# Reshaping a minibinder against a DUF177 protein

The starting design was a helical minibinder of 90 residues, modelled against the strands and a neighbouring helical surface of a DUF177 domain-containing protein from Verrucomicrobiota. All structures and binding outcomes described here were computed, and none was measured.

Target sequence: MIKIHINQIPEGETLHLEGEMDPASLGLEEGGAQPLGLLSYTLDVGLSAGGLFATGTLAQKMKMTCVSCLQPFEYCLMVENFALQKELDGCELVDLTFEVREDIHLLLPMHPRCDLGGDKKCPVQFPQRVASSQEVSEARPVWAALDHIKL

Starting binder: SAFKNFVLRRLEIYAQYSPEVGLLMEFFRRIVLRTDNEDVFRVLFNRGRRIRKLAMRGRPPSFDSLELRPYMSEEEWRELLRLGKEVLNQ

Structure prediction before any mutation:
Amino acid sequence: MIKIHINQIPEGETLHLEGEMDPASLGLEEGGAQPLGLLSYTLDVGLSAGGLFATGTLAQKMKMTCVSCLQPFEYCLMVENFALQKELDGCELVDLTFEVREDIHLLLPMHPRCDLGGDKKCPVQFPQRVASSQEVSEARPVWAALDHIKL
Amino acid sequence: SAFKNFVLRRLEIYAQYSPEVGLLMEFFRRIVLRTDNEDVFRVLFNRGRRIRKLAMRGRPPSFDSLELRPYMSEEEWRELLRLGKEVLNQ
Repeated sequence: MIKIHINQIPEGETLHLEGEMDPASLGLEEGGAQPLGLLSYTLDVGLSAGGLFATGTLAQKMKMTCVSCLQPFEYCLMVENFALQKELDGCELVDLTFEVREDIHLLLPMHPRCDLGGDKKCPVQFPQRVASSQEVSEARPVWAALDHIKL
Repeated sequence: SAFKNFVLRRLEIYAQYSPEVGLLMEFFRRIVLRTDNEDVFRVLFNRGRRIRKLAMRGRPPSFDSLELRPYMSEEEWRELLRLGKEVLNQ
């Protein structure tokens, strides 16, 4: 749980925070990921008119199952450009857990493979066909998400 | 202000996601630079964040509305809405 006392945030500047939280409230297992250890975070938090904003990084190690070879593997999820804005409702203590959960679930791989980290090869390779329709759908997340240098 | 700078930096980062997202983030950034109204910053940050999130899930960006009407004249709002639609059609 990441809780912020808004009275500690300096006007016109940001408050730097570092820490760890228990990932149990993040629902990683619903996304197919077993957390390994705590979520670590580094945040800078500031006030806006009627609201709070934050920027920083999050890191969570996890175990997932490869959709192709079905073997378990470890992965470290890094959210390097974490950012949020939240309206305050007169509360002095603000909990950022929902915003953390939302961004982590956005970055969880939809089809995890054990070669995701680039340090090993999956023994199962599918023909490109797919169905995909060739990605006729052009709406392929891959062109969008990850401009992997190793392409 | 610290919030304005936060929003400008976030829009710049989000623009790197794809060329189409980048066009909309640049459009939002130009609006932010023309005002000191923090409600405008809030609306545009949240819209930019949502646009990037949808793009990451395979939904191409679109621009059918702009929630800035309460913060500007109707003429300004209509022109910005028209320009935002035009930006994506380029």

From the binder's first helix, Phe3 and Phe6 lay around target Phe53, and Arg10 hydrogen-bonded to target Thr55 and Asn81. From its third helix, Phe45 covered target Ala83, Leu84 and Gln85, while Arg49 and Lys53 formed salt bridges with target Glu102 and Asp103. Each step changed the best binder so far, called the reference, and was judged against it.

## 1. Phe6Asn + Phe45Arg

The Phe6Asn + Phe45Arg variant was predicted to bind far less tightly than the reference. Binder Phe6 had covered target Phe53, Thr55 and Ala83, adjoining the patch beneath binder Phe45. Polar replacements probably sacrificed that nonpolar burial, although the variant could not be placed reliably enough to describe new contacts. The starting design remained the reference.

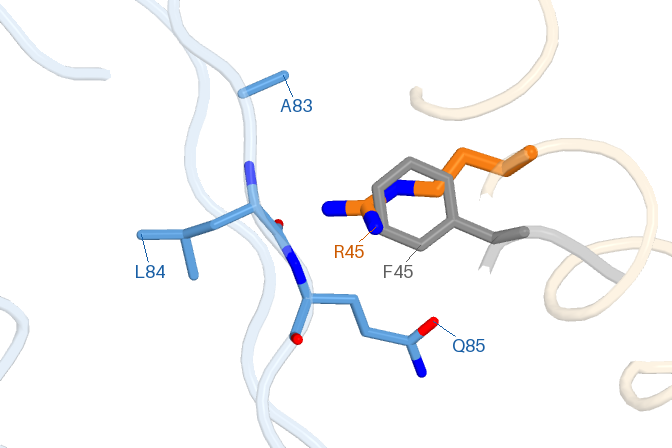
Phe45Arg beside target Ala83, Leu84 and Gln85, with the old side chain gray, the new one orange and target residues blue. Each close-up shows one of several predicted models, with close polar atoms joined by dashes; the text goes by what most predictions agree on, which may be fewer bonds.

## 2. Arg10Leu + Ile13Arg

Arg10Leu + Ile13Arg was expected to weaken binding and was dropped. In the first helix, leucine kept contact with target Ala83 but could not reproduce arginine's hydrogen bonds. Binder Arg13 took over the bond to target Thr55, giving up isoleucine's contact with target Asn81. The binder shifted, and the relocated arginine apparently offered incomplete compensation.

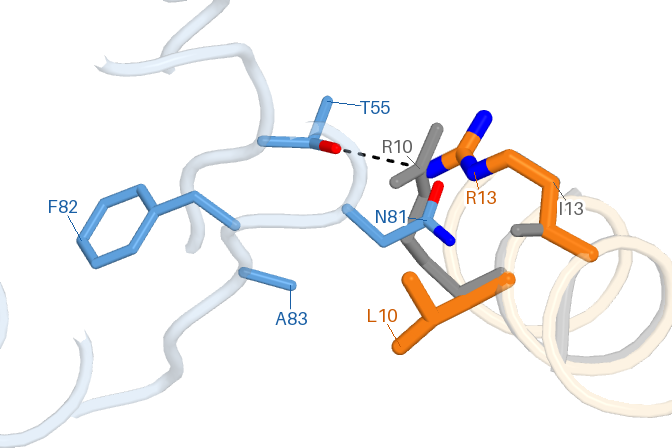
Arg10Leu and Ile13Arg with target Thr55, Asn81, Phe82 and Ala83.

## 3. Tyr17Phe + Arg49Asn

Next to the reference, the Tyr17Phe + Arg49Asn variant was predicted to bind better, and it became the new reference. Neither new side chain touched the target steadily, and the salt bridges from position 49 disappeared. As the binder moved, however, its Arg52 paired with target Asp103, and its Leu24 and Phe63 reached target Trp143 and Leu146. This rearrangement may have outweighed the loss.

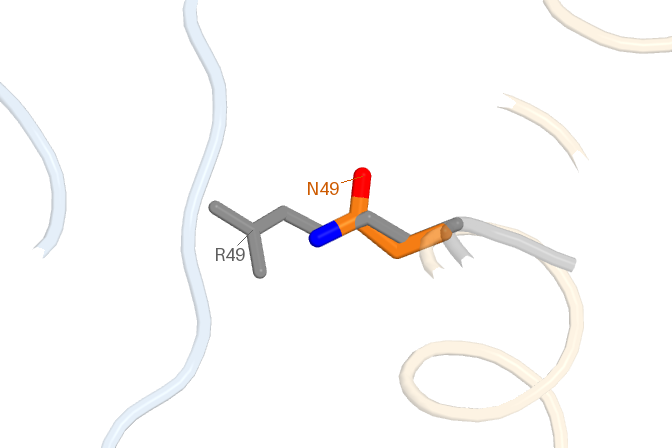
Arg49Asn, with the old binder laid onto the new pose.

## 4. Glu38Ser + Arg78Thr

Glu38Ser + Arg78Thr was a predicted loss for binding and was discarded. Glu38, in the binder's third helix, had hydrogen-bonded to the backbone of target Ala49, which serine only grazed. In the fifth helix, threonine lost arginine's contact with target Leu151. Both replacements may simply have been too short.

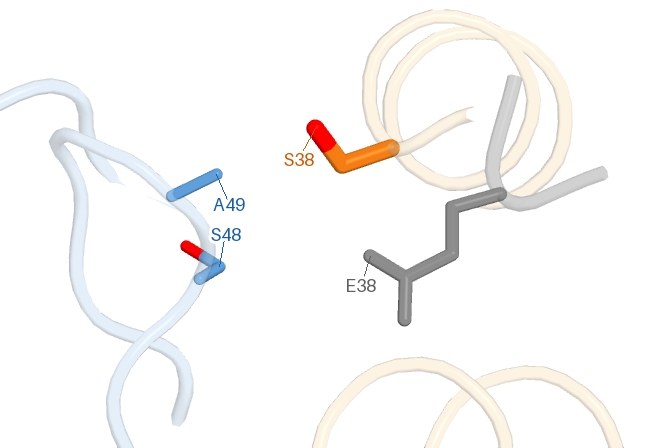
Glu38Ser beside target Ser48 and Ala49.

## 5. Arg52Gln + Phe63Val

Were the binder to take on Arg52Gln + Phe63Val, the computed result would be weaker binding, so neither was kept. Neutral glutamine lost the salt bridge to target Asp103. In a binder loop, Phe63 had spanned target Val142, Trp143 and Leu146, whereas valine reached only Val142. Lost charge pairing and reduced hydrophobic cover were both plausible causes.

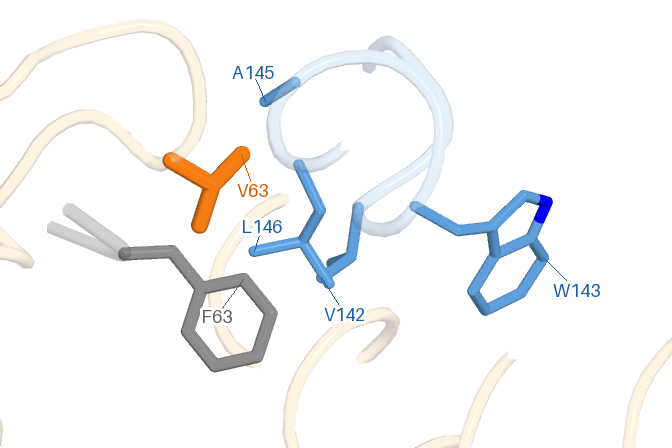
Phe63Val with target Val142, Trp143, Ala145 and Leu146.

## 6. Asp64Glu + Leu83Phe

The Asp64Glu + Leu83Phe variant was expected to bind less tightly than the reference, which stayed in place. The longer loop residue, Glu64, merely brushed target Arg140 and Ala145, and binder position 83 had no steady partner in either form. Elsewhere, binder Leu24 and Trp77 parted from target Trp143 and Ile149, suggesting an indirect effect.

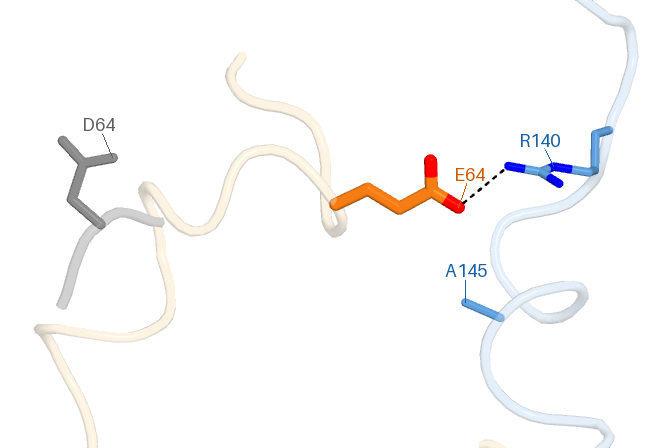
Asp64Glu near target Arg140 and Ala145, with the old binder laid onto the new pose.

## 7. Leu66Pro + Lys85Arg

Leu66Pro + Lys85Arg was expected to leave binding about as it was, and was not adopted. Position 66, in the binder's fourth helix, engaged the target neither before nor after, and binder Lys85 had only skimmed target Asp147. A shift restored the salt bridge from binder Lys53 to target Asp103 but loosened packing on the target's C-terminal tail, perhaps an even exchange.

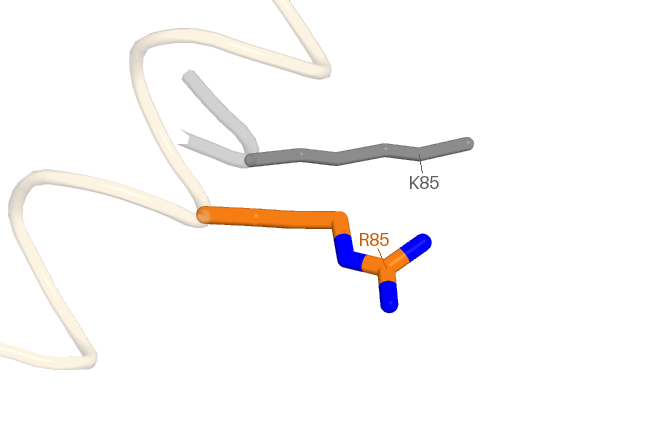
Lys85Arg, with the old binder superimposed on the new pose.

## 8. Leu80Ala + Leu81Ile

Next to the reference, the Leu80Ala + Leu81Ile variant was modelled as binding worse and was set aside. In the binder's fifth helix, Leu81 had rested against target Leu146 and Leu151. Isoleucine, similarly hydrophobic but differently branched, held neither. Shape may therefore have mattered, although trimming binder Leu80, which had no steady target contact, could also have disturbed the helix packing.

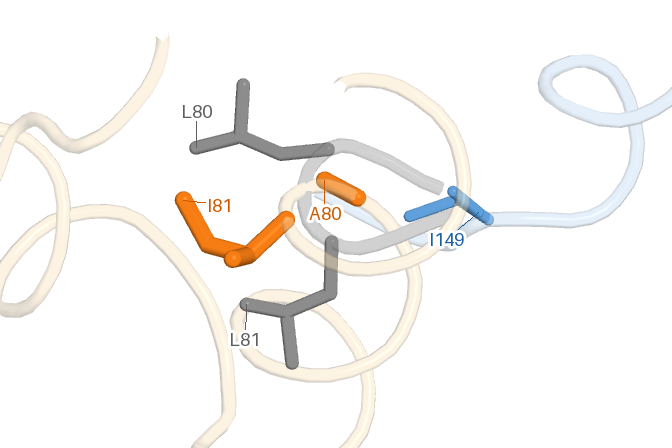
Leu80Ala and Leu81Ile with target Ile149.

## 9. Glu38Val + Glu74Lys

Glu38Val + Glu74Lys was a computed loss for binding and was not retained. Valine still touched target Ala49, but its side chain could not hydrogen-bond to the backbone there. Binder Lys74 met target Val142 in a shifted pose, while binder Leu24, Phe63 and Arg78 lost tail contacts. Either region could have accounted for the decline.

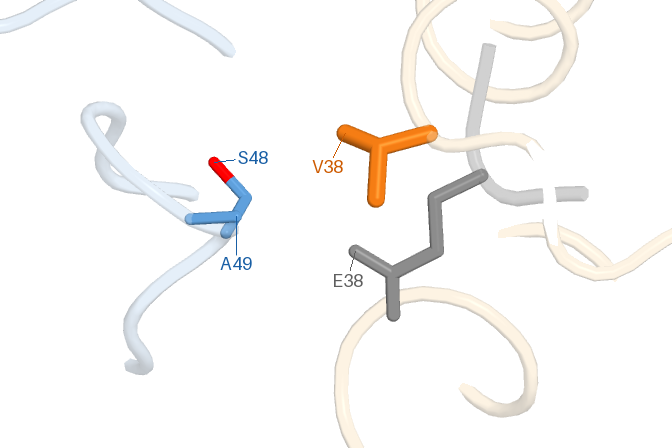
Glu38Val beside target Ser48 and Ala49.

## 10. Leu24Tyr + Leu88Met

Were the binder to take on Leu24Tyr + Leu88Met, the predicted result would be little change in binding, so the reference stood. In the second helix, tyrosine traded leucine's contact with target Trp143 for a hydrogen bond to the backbone of target Val142. Binder Met88 lay against target Trp143 as leucine had, consistent with a conservative hydrophobic swap.

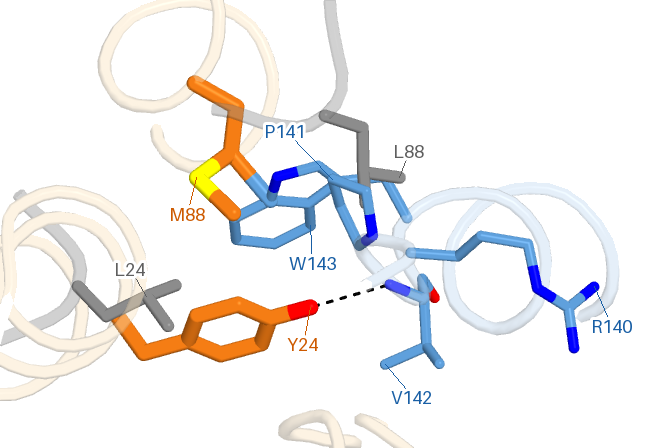
Leu24Tyr and Leu88Met with target Arg140, Pro141, Val142 and Trp143.

## 11. Phe3Met + Pro60Ser + Leu80Tyr

The Phe3Met + Pro60Ser + Leu80Tyr variant was predicted to bind less tightly and was dropped. Methionine preserved the contacts with target Ser48 and Phe53 but missed target Gln85, which the broader ring had reached. Binder positions 60 and 80 made no steady target contact, though either might have contributed to the accompanying shift.

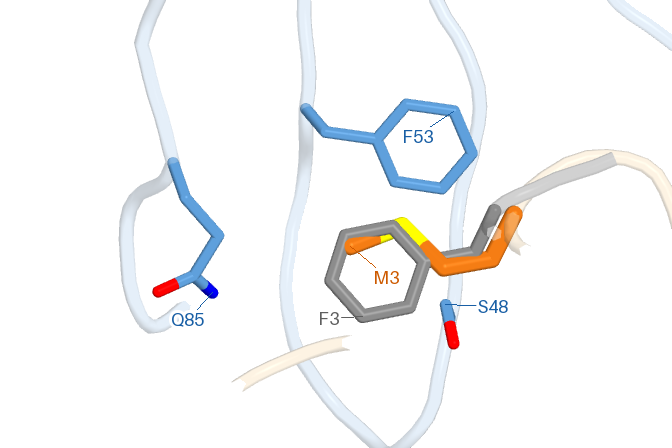
Phe3Met with target Ser48, Phe53 and Gln85.

## 12. Ala2Asp + Phe45Asp + Leu80Arg

Ala2Asp + Phe45Asp + Leu80Arg was expected to weaken binding greatly and was rejected. Binder Asp45 hydrogen-bonded to target Gln85 but lost the ring's packing across target Leu84 and Gln85. Binder Asp2 sat near target Glu13, a possible repulsion, and binder Arg80 found no steady partner. As in step 1, a large loss accompanied a charge at position 45, suggestive evidence although neither step isolated it.

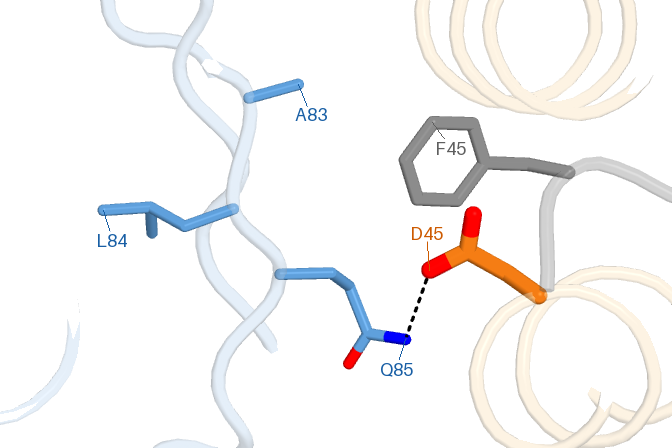
Phe45Asp with target Ala83, Leu84 and Gln85.

## 13. Ala2Leu + Asp64Asn

Next to the reference, the Ala2Leu + Asp64Asn variant was predicted to bind better, and both changes were carried forward. Where alanine had scarcely reached the target, leucine settled against its Gly12, Glu13 and Phe53, plausibly extending the first helix's nonpolar footprint. Binder Asn64 gained contact with target Lys150. The pose also moved, and the credit could not be divided.

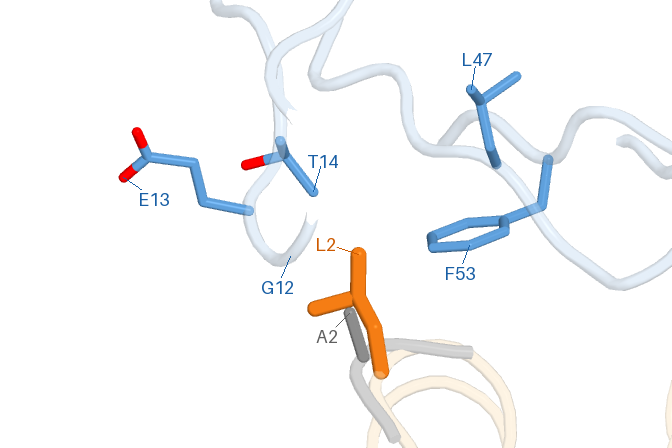
Ala2Leu with target Gly12, Glu13 and Phe53, the old binder laid onto the new pose.

## 14. Arg10Asn + Phe17Tyr + Arg52Lys

Arg10Asn + Phe17Tyr + Arg52Lys was computed to be roughly binding-neutral and was not adopted. Binder Asn10 lost the hydrogen bonds to target Thr55 and Asn81. Binder Lys52 lost arginine's backbone bonds and its salt bridge to target Asp103, and binder Tyr17 had no steady partner. Renewed contacts, including binder Ile13 with target Asn81 and binder Arg42 with target Glu87, may have compensated.

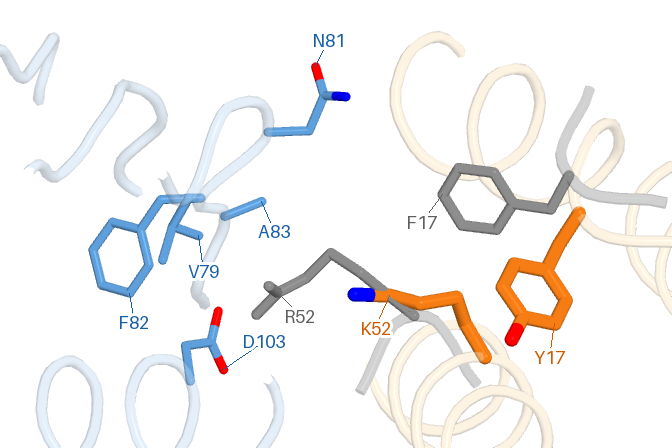
Arg52Lys and Phe17Tyr with target Val79, Asn81, Phe82, Ala83 and Asp103.

## 15. Leu2Glu + Pro19Ser

Were the binder to take on Leu2Glu + Pro19Ser, the expected result would be a large loss of binding, so both were discarded. Glutamate only grazed the patch that leucine had covered and brought negative charge near target Glu13, echoing step 12. Binder position 19 made no steady target contact, but removing proline might have altered the second helix.

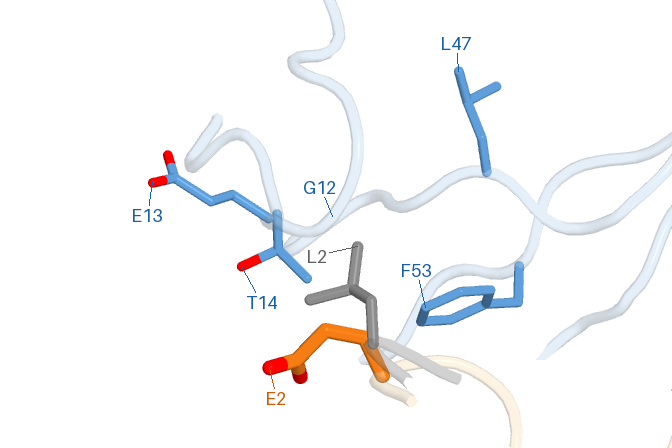
Leu2Glu with target Gly12, Glu13, Thr14, Leu47 and Phe53.

## 16. Leu24Val + Arg59Tyr

The Leu24Val + Arg59Tyr variant was predicted to bind about as well as the reference, which was kept. Valine maintained leucine's contact with target Ile149, and binder loop position 59 remained without a steady partner. Together with step 10, this suggested that position 24 tolerated side chains of quite different sizes.

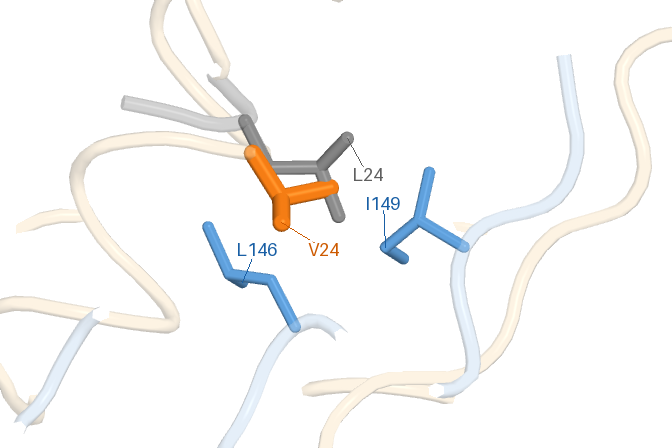
Leu24Val beside target Leu146 and Ile149.

## 17. Tyr14His + Leu23Tyr

Tyr14His + Leu23Tyr was expected to weaken binding and was dropped. In the binder's second helix, Tyr23 gained contact with target Leu146, while in the first, His14 lost a glancing contact with target Ala83. Hydrogen bonds to target Thr55 and Ala83 also disappeared, but similar losses had been tolerated earlier, so the contacts offered no clear explanation.

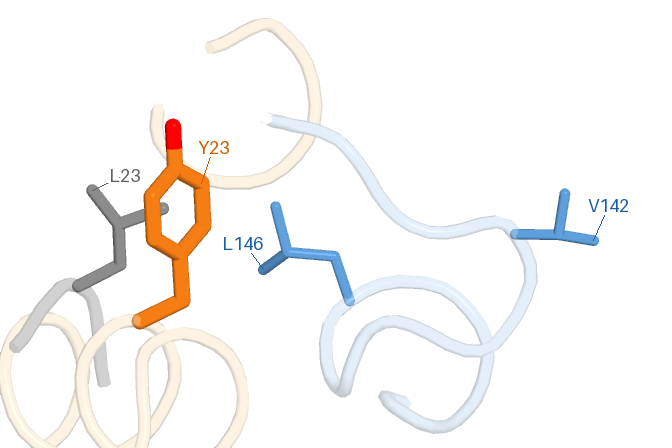
Leu23Tyr beside target Val142 and Leu146.

## 18. Arg10Asn + Asn49Arg + Arg52Lys

Arg10Asn + Asn49Arg + Arg52Lys was a predicted gain for binding and became the reference. Binder Asn10 and Lys52 gave up their predecessors' polar contacts, as in step 14. The restored Arg49 kept asparagine's bond to the backbone of target Ala83 and added salt bridges with target Glu102 and Asp103. It was the likeliest source of the gain, although the two variants also differed at position 17. Since its removal had accompanied a gain in step 3, its value probably depended on its neighbours and the pose.

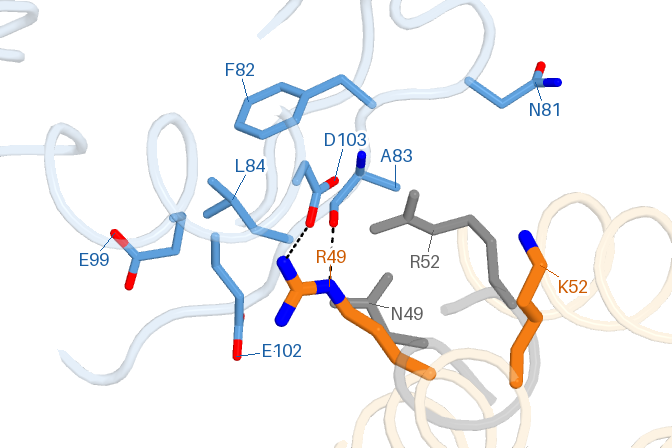
Asn49Arg and Arg52Lys with target Asn81, Ala83, Glu99, Glu102 and Asp103.

## What the target favoured

The best design overall came from step 18 and was predicted to bind far better than the start, with a confidently modelled interface. It carried Ala2Leu + Arg10Asn + Tyr17Phe + Arg52Lys + Asp64Asn.

Final binder: SLFKNFVLRNLEIYAQFSPEVGLLMEFFRRIVLRTDNEDVFRVLFNRGRRIKKLAMRGRPPSFNSLELRPYMSEEEWRELLRLGKEVLNQ

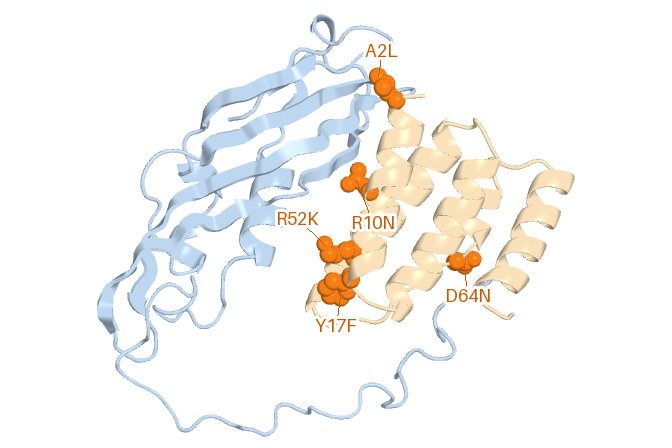
The final complex, with the target pale blue, the binder pale orange and side chains that differ from the start as orange spheres.

The predictions favoured nonpolar cover over the target's strands: binder Leu2, Phe3 and Phe6 around target Phe53, and binder Phe45 across target Ala83 to Gln85. Along the third helix they favoured long basic side chains, with binder Arg49 and Lys53 facing target Glu102 and Asp103, and binder Arg42 facing target Glu87. Glutamate at position 38 supplied the reach and polarity to bond with the backbone of target Ala49.

The target's tail changed partners often, but in the final model it lay against hydrophobic binder residues, including Leu23, Leu24, Phe27, Phe63 and Leu81, and formed backbone hydrogen bonds with binder Phe63 and Ser65. Position 24 appeared tolerant, and arginine at position 10 was dispensable in some combinations.

Because changes always came in groups, each preference remained an inference. The predictions argued most strongly against an acid at position 2 and against polar or charged replacements for the rings at 6 and 45. They also disfavoured variants that shortened position 38, removed the ring at 3 or 63, or altered the branching at 81.